# A nanobody against yeast RAM2, variant by variant

We start with a 124-residue nanobody resting its CDR1 and CDR3 loops against a helical face of RAM2, the alpha subunit shared by protein farnesyltransferase and geranylgeranyltransferase type-1 in Saccharomyces cerevisiae. Every structure and outcome we discuss is computed, and none is measured.

Here is the target: MEEYDYSDVKPLPIETDLQDELCRIMYTEDYKRLMGLARALISLNELSPRALQLTAEIIDVAPAFYTIWNYRFNIVRHMMSESEDTVLYLNKELDWLDEVTLNNPKNYQIWSYRQSLLKLHPSPSFKRELPILKLMIDDDSKNYHVWSYRKWCCLFFSDFQHELAYASDLIETDIYNNSAWTHRMFYWVNAKDVISKVELADELQFIMDKIQLVPQNISPWTYLRGFQELFHDRLQWDSKVVDFATTFIGDVLSLPIGSPEDLPEIESSYALEFLAYHWGADPCTRDNAVKAYSLLAIKYDPIRKNLWHHKINNLN

And here is the starting nanobody: QVQLVESGGGMVQPGGSLRLSCAASGFLFKIWAMAWVRRAPGKGPEWVSTIRSEGSSTYYADSVKGRFTISRDNAKNTLYLQMNSLKPEDTALYYCARDFTTPWQALGTEFDEWGQGTQVTVSS

This is the structural model for those sequences.
Amino acid sequence: MEEYDYSDVKPLPIETDLQDELCRIMYTEDYKRLMGLARALISLNELSPRALQLTAEIIDVAPAFYTIWNYRFNIVRHMMSESEDTVLYLNKELDWLDEVTLNNPKNYQIWSYRQSLLKLHPSPSFKRELPILKLMIDDDSKNYHVWSYRKWCCLFFSDFQHELAYASDLIETDIYNNSAWTHRMFYWVNAKDVISKVELADELQFIMDKIQLVPQNISPWTYLRGFQELFHDRLQWDSKVVDFATTFIGDVLSLPIGSPEDLPEIESSYALEFLAYHWGADPCTRDNAVKAYSLLAIKYDPIRKNLWHHKINNLN
Amino acid sequence: QVQLVESGGGMVQPGGSLRLSCAASGFLFKIWAMAWVRRAPGKGPEWVSTIRSEGSSTYYADSVKGRFTISRDNAKNTLYLQMNSLKPEDTALYYCARDFTTPWQALGTEFDEWGQGTQVTVSS
């Protein structure tokens, strides 16, 4: 870190009341000095190398402080506009931000700031974002902020070329990773104006293959339902999907509804839920839906029995 | 600023060994794949080796397989190339490079940051 001279700057104290005075006793003298200097430089609207360095020191100790991120952005925008090499300047800022991200993986303000830097950048690159995105997803494959930023990048760059394969690779690594399934849906919703019949058939086969591997995994069943709801008018799957889902429940719908002890085990309660939803949409099959929801309430998902009773009531 | 500073080059006889080092600064070294690229007299750049950020995945040009070993120390921000059984055709300026290649592309095809290079000369 560069050391700068602030001897011309009079630090501004924290405005206080009596309750806040007691809490302020816990602040270090270094923290008080940094914040006092920051308040002074902000009030002067100083956009300088020493102000930039001061924001970095404050972010190191208080990364959630929005005012400092906003001040840093104003400094970067000003200094970038005076730079002979704007690309080099902003790439240096992005490299600094990568280090801050490593130390603060759950801080959403970092990702918002990163978006602002890319919007400012004269030649931004999605490929250049991939190393930090990979690190953060490898560390926590369900980090909502990192996934949200990746989705933003896809839209910002209009580039979805590798996202289906990426989601597929993550599902192969952990078939239960709902963030990867959600990202796969994000691809189909946003990447194409027109989805071919071949692509839809291949997608159904992918879903069915993953269900077959682990029938009691909620993620691909929820994905299948969502895919049908979004693309219903372009799908010709209804009998194939019903036949497929039926293979996971055996003959349970042909049995009388008795005690839970009299009902067999099934391979997937989510298959039964999917079928109940499917049949509930058509008056001709509504009785099948009522029976399926009843079976879920009695044996196959009794923890959610109030939900199933609610679903039955809404059918009537 | 991103800086990549190579060292460890020199003159060595055929069959000898050298170890190249590259000191990296100004970026988060441990998240980037890193590569060695060489330029022989009168020739264009030739990719030599790539190591992924985690250090366990390594890739080599056919001309150096079994003789060269790439490694990295993420705690020291340093990339290495151990060169054994050196041949006169290994004579080149060796560059450390930050590998820009995505996971879906074939071996080191794009590099966005380069060092100045260190000269390796293999002659009797």

Numbering runs sequentially along each chain, without an antibody scheme. In CDR1, Phe27, Leu28 and Lys30 lie along the target's largely acidic stretch from Asp95 to Leu102, while the binder's Ile31 and Trp32 meet target Pro131. In CDR3, Arg98 and Glu110 form salt bridges, Phe100 and Thr102 lean on target Lys127, and the binder's Trp104 reaches target His162.

## 1. Q105N

Q105N, applied to this nanobody, yields a looser predicted binder. The binder's Gln105 only grazes target Lys127, yet with asparagine there is no reliable pose. The amide may need glutamine's extra reach. The starting design remains the current lead.

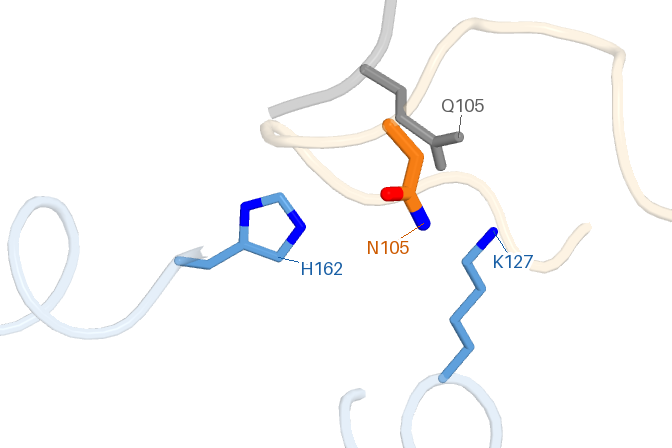
Q105N is shown with the old side chain in gray, the new one in orange, and target Lys127 and His162 in blue. Throughout, dashed lines are the polar contacts of just the one model drawn; the text follows the consensus of the predictions, so the two can differ.

## 2. E110Y

For the E110Y variant, predicted affinity declines sharply. The binder's Glu110 forms a salt bridge with target Lys127, which a neutral tyrosine cannot do. That loss plausibly explains why the nanobody's placement becomes uncertain, and we keep glutamate.

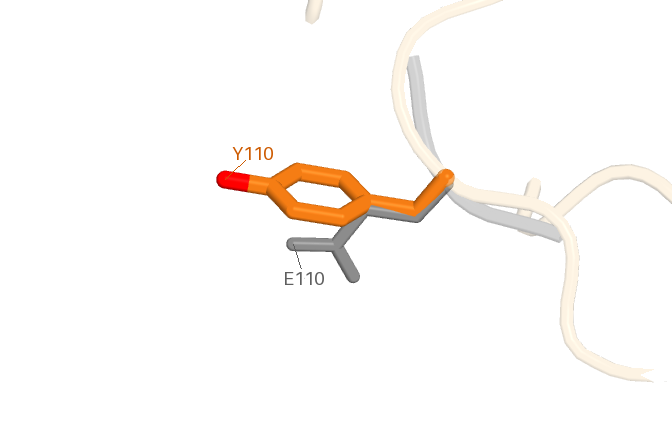
E110Y is shown with the old binder overlaid on the new pose and no target residue near enough to draw.

## 3. F27M

The F27M variant's affinity is predicted to rise above the current lead's. The binder's Phe27 rests against target Asp95, whereas methionine hardly reaches it. Perhaps an aromatic ring is a poor neighbor for that carboxylate, but the contacts alone don't explain the gain. We carry Met27 forward.

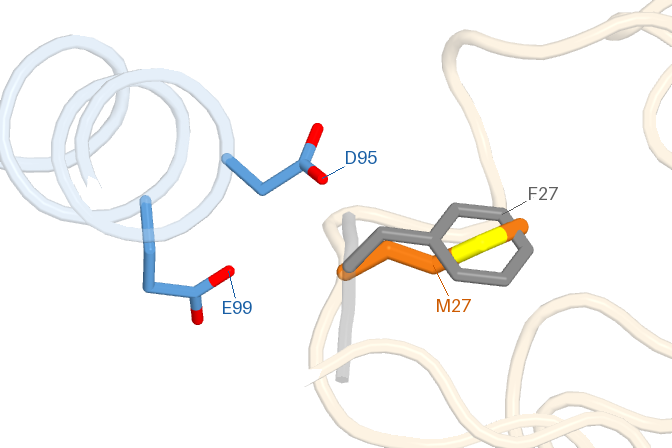
F27M is shown beside target Asp95 and Glu99.

## 4. L28R/D112V

Together, L28R/D112V yield a much looser predicted binder, with no dependable pose. In the current lead, Leu28 lies against target Asp98, Glu99 and Leu102, while the binder's Asp112 has no lasting target contact. You might expect arginine to suit those acids, but it may sacrifice the nonpolar fit between the leucines. Valine could also disturb CDR3, so we can't assign blame. Neither mutation stays.

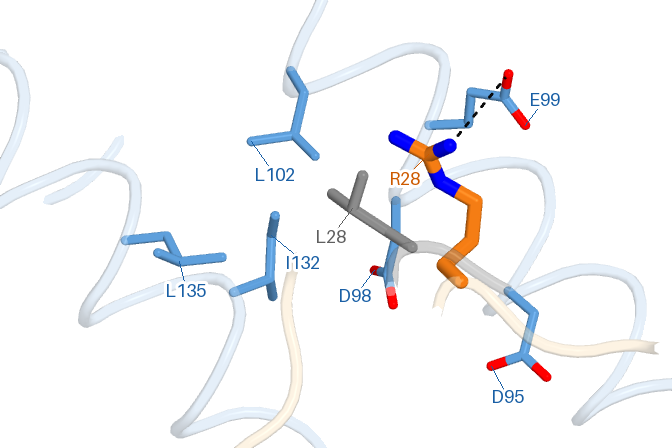
L28R is shown among target Asp95, Asp98, Glu99, Leu102, Ile132 and Leu135.

## 5. I31E/F100E

For the I31E/F100E variant, computed affinity falls steeply. The binder's Ile31 normally nestles against target Asp98, Pro131, Ile132 and Leu135, and its Phe100 against target Lys127 and Arg128. With two glutamates, no convincing pose emerges. Burying a charge in the first, mostly nonpolar patch could outweigh any attraction to the second, though the pair doesn't separate these effects. We drop both.

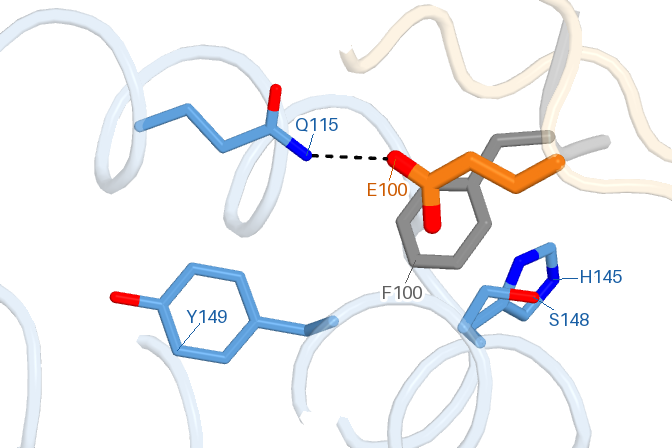
F100E is shown near target Gln115, His145, Ser148 and Tyr149, with the old binder overlaid on the new pose.

## 6. F100M/T102L

The F100M/T102L variant's predicted affinity stays about level with the current lead's. Both new side chains still meet target Lys127, and methionine also keeps the contact with target Arg128. Elsewhere, the binder's Val2 reaches target Asp95 and its Leu28 backbone hydrogen-bonds to target Glu99, while its Trp104 leaves target Leu130. These changes seem to balance, and the current lead stands.

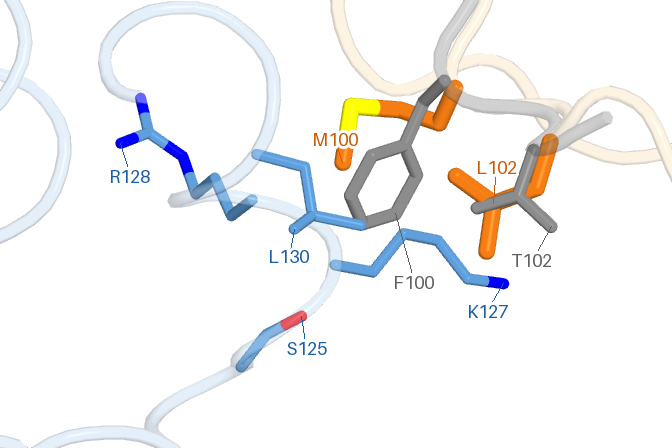
F100M/T102L is shown with target Ser125, Lys127, Arg128 and Leu130.

## 7. F100L/E113Y

F100L/E113Y, applied to the current lead, yields a tighter predicted binder. The binder's Leu100 only brushes target Lys127, giving up phenylalanine's broader contact, while its Trp32 gains target Arg128. At binder position 113, glutamate has no steady partner, but tyrosine lies against target Leu88 and hydrogen-bonds to target Asp95. Trading an acid for a hydrogen-bond donor there makes chemical sense, although either mutation could be responsible. Both go forward.

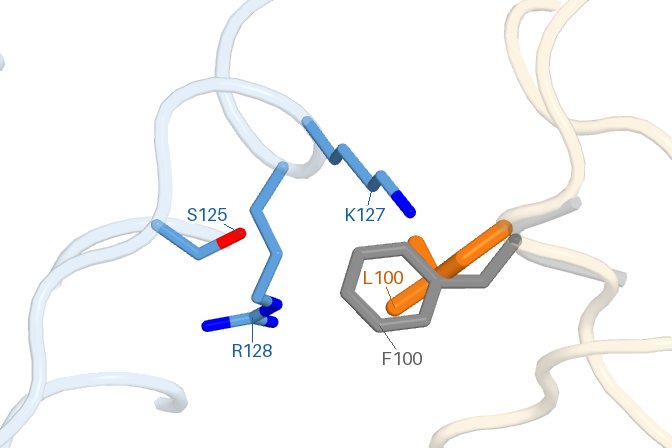
F100L is shown beside target Ser125, Lys127 and Arg128.

## 8. I31N

For the I31N variant, modelled affinity drops a long way, and the pose becomes unreliable. This time the binder's Ile31 changes alone. Asparagine is similar in size but polar, which suggests that target Pro131, Ile132 and Leu135 need a hydrophobic partner. Isoleucine stays.

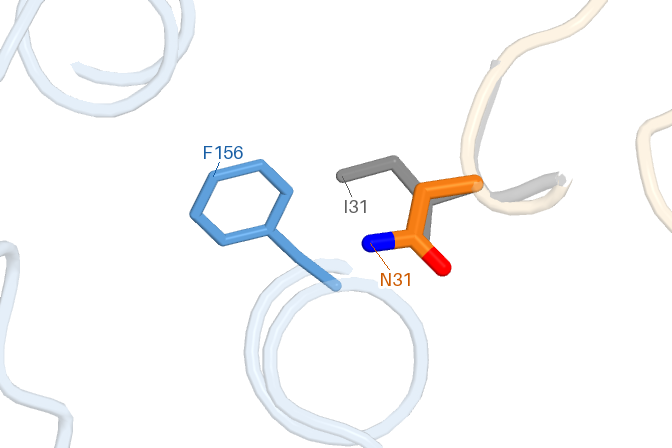
I31N is shown near target Phe156, with the old binder superimposed on the new pose.

## 9. W104T

The W104T variant's affinity is expected to roughly match the current lead's. The binder's Trp104 contacts target Leu130 and hydrogen-bonds to target His162, which threonine merely skims. The binder's Leu28, Lys30 and Thr102 also lose touch with target Glu99, Leu102 and Lys127, respectively, while its Glu110 settles against that lysine. The contacts don't explain why this costs so little. The current lead is unchanged.

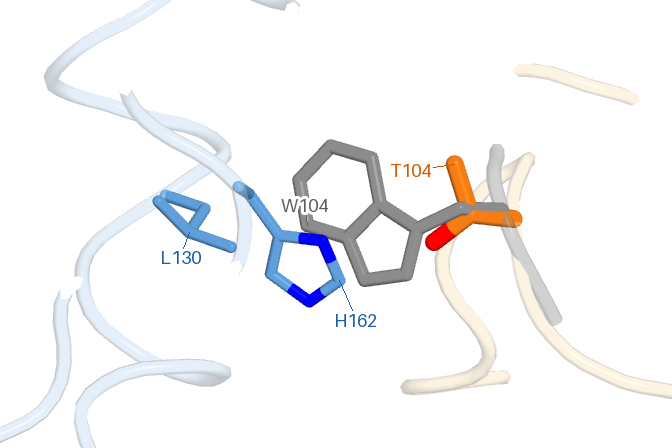
W104T is shown with target Leu130 and His162.

## 10. R98Y

R98Y yields a far looser binder in the prediction, with no trustworthy placement. The binder's Arg98 forms a salt bridge with target Asp95, but also sits near the like-charged target Arg128. Tyrosine removes both the attraction and the repulsion, and the attraction apparently matters more. We keep arginine.

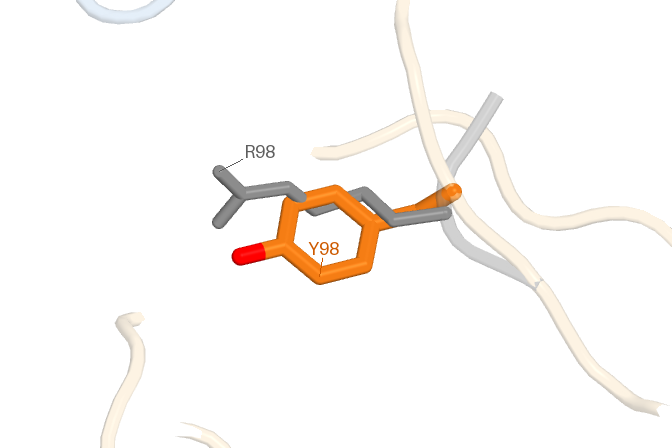
R98Y is shown with the old binder superimposed on the new pose and no target residue within drawing range.

## 11. W104Y

For the W104Y variant, predicted affinity improves slightly. The binder's Tyr104 gives up tryptophan's contact with target Leu130 and its hydrogen bond to target His162. It now lies along target His162, Ala165, Tyr166 and Asp169, hydrogen-bonding to that aspartate. A ring tipped with a hydroxyl seems to suit this helix, and the variant becomes the current lead.

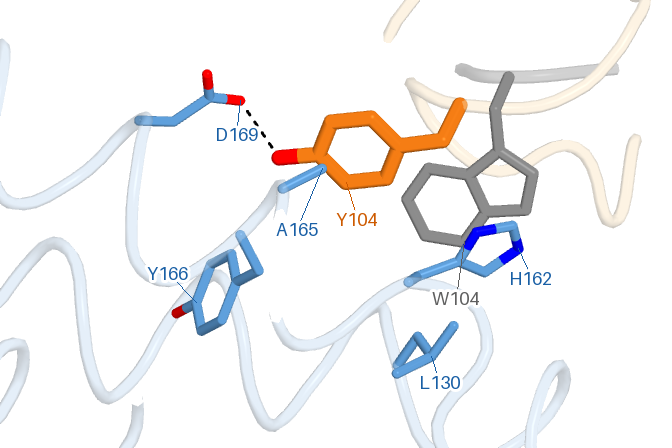
W104Y is shown with target Leu130, His162, Ala165, Tyr166 and Asp169.

## 12. M27N/Q105F

The M27N/Q105F variant's computed affinity sinks far below the current lead's, and its pose is uncertain. In the current lead, Met27 just grazes target Glu99, and the binder's Gln105 hydrogen-bonds to target Lys127. Phenylalanine cannot make that bond, which is one likely cost, though asparagine may contribute too. We take neither.

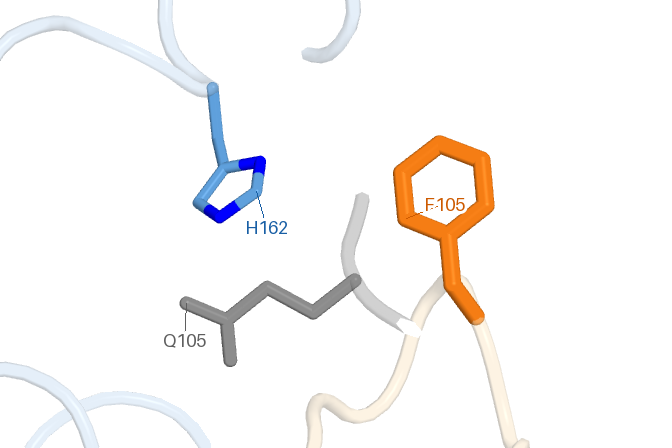
Q105F is shown near target His162, with the old binder overlaid on the new pose.

## 13. L100W

L100W, applied to the current lead, yields a much weaker predicted binder. Tryptophan presses against target Ser125, Lys127 and Arg128, where leucine makes only glancing contact. But the binder's Tyr104 loses target Ala165 and its hydrogen bond to target Asp169, and the binder's Gln105 loses its bond to target Lys127. The bulky ring appears to displace its neighbors, so leucine stays.

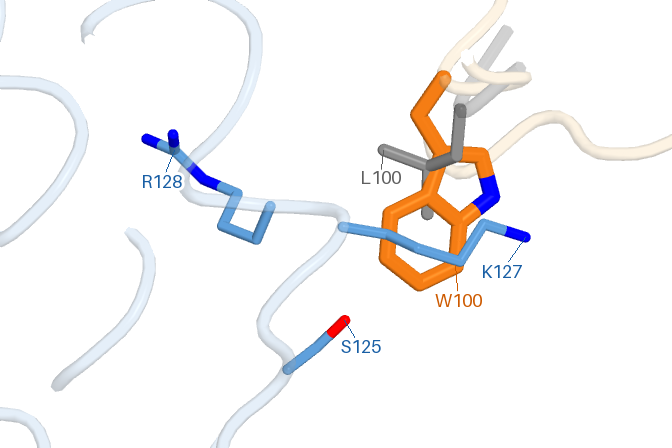
L100W is shown against target Ser125, Lys127 and Arg128.

## 14. M27Y/I31M

For the M27Y/I31M variant, predicted affinity declines. The binder's Tyr27 puts a ring back on target Asp95, and its Met31 meets the same patch as isoleucine. Elsewhere, binder Gln1 hydrogen-bonds to target Lys92, binder Leu100 and Gln105 settle against target Arg128 and Lys127, and binder Lys30 loses target Leu102. The returning ring or the loss of isoleucine's branched shape could be the cost, but the contacts don't decide it. We keep neither mutation.

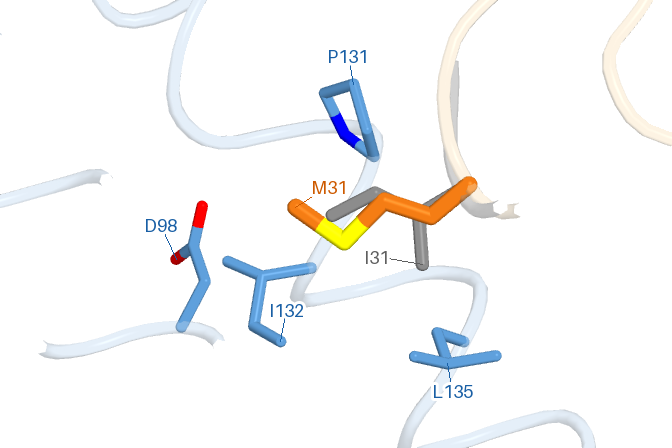
I31M is shown among target Asp98, Pro131, Ile132 and Leu135.

## What this target wants

The best design overall carries F27M/F100L/W104Y/E113Y. Its predicted binding is far better than the start's, and its interface is modelled with moderate confidence.

Here is its sequence: QVQLVESGGGMVQPGGSLRLSCAASGMLFKIWAMAWVRRAPGKGPEWVSTIRSEGSSTYYADSVKGRFTISRDNAKNTLYLQMNSLKPEDTALYYCARDLTTPYQALGTEFDYWGQGTQVTVSS

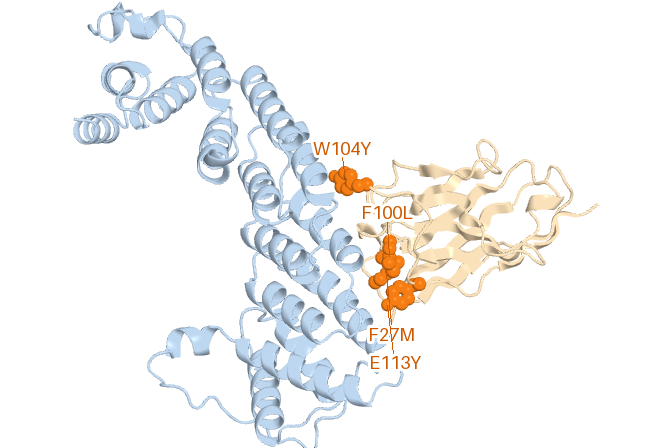
The final complex is shown with the target in pale blue, the binder in pale orange, and side chains that differ from the start as orange spheres.

The predictions favor a hydrophobic CDR1, with Ile31 on the patch around target Pro131, Ile132 and Leu135, flanked by the binder's Leu28 and Trp32. In CDR3 they favor matched charges and hydrogen bonds: Arg98 for target Asp95, and the binder's Glu110 and Gln105 for target Lys127.

Around that core, binder position 27 does better with methionine than phenylalanine, and position 104 is tolerant, with a slight preference for tyrosine. The binder's Leu100 and Tyr113 are supported only as a pair, and neither is among the final model's main contacts.

What should you avoid? The predictions argue against a polar residue at binder position 31, losing either salt bridge, shortening Gln105, and putting tryptophan at position 100, where added contact comes with lost hydrogen bonds nearby.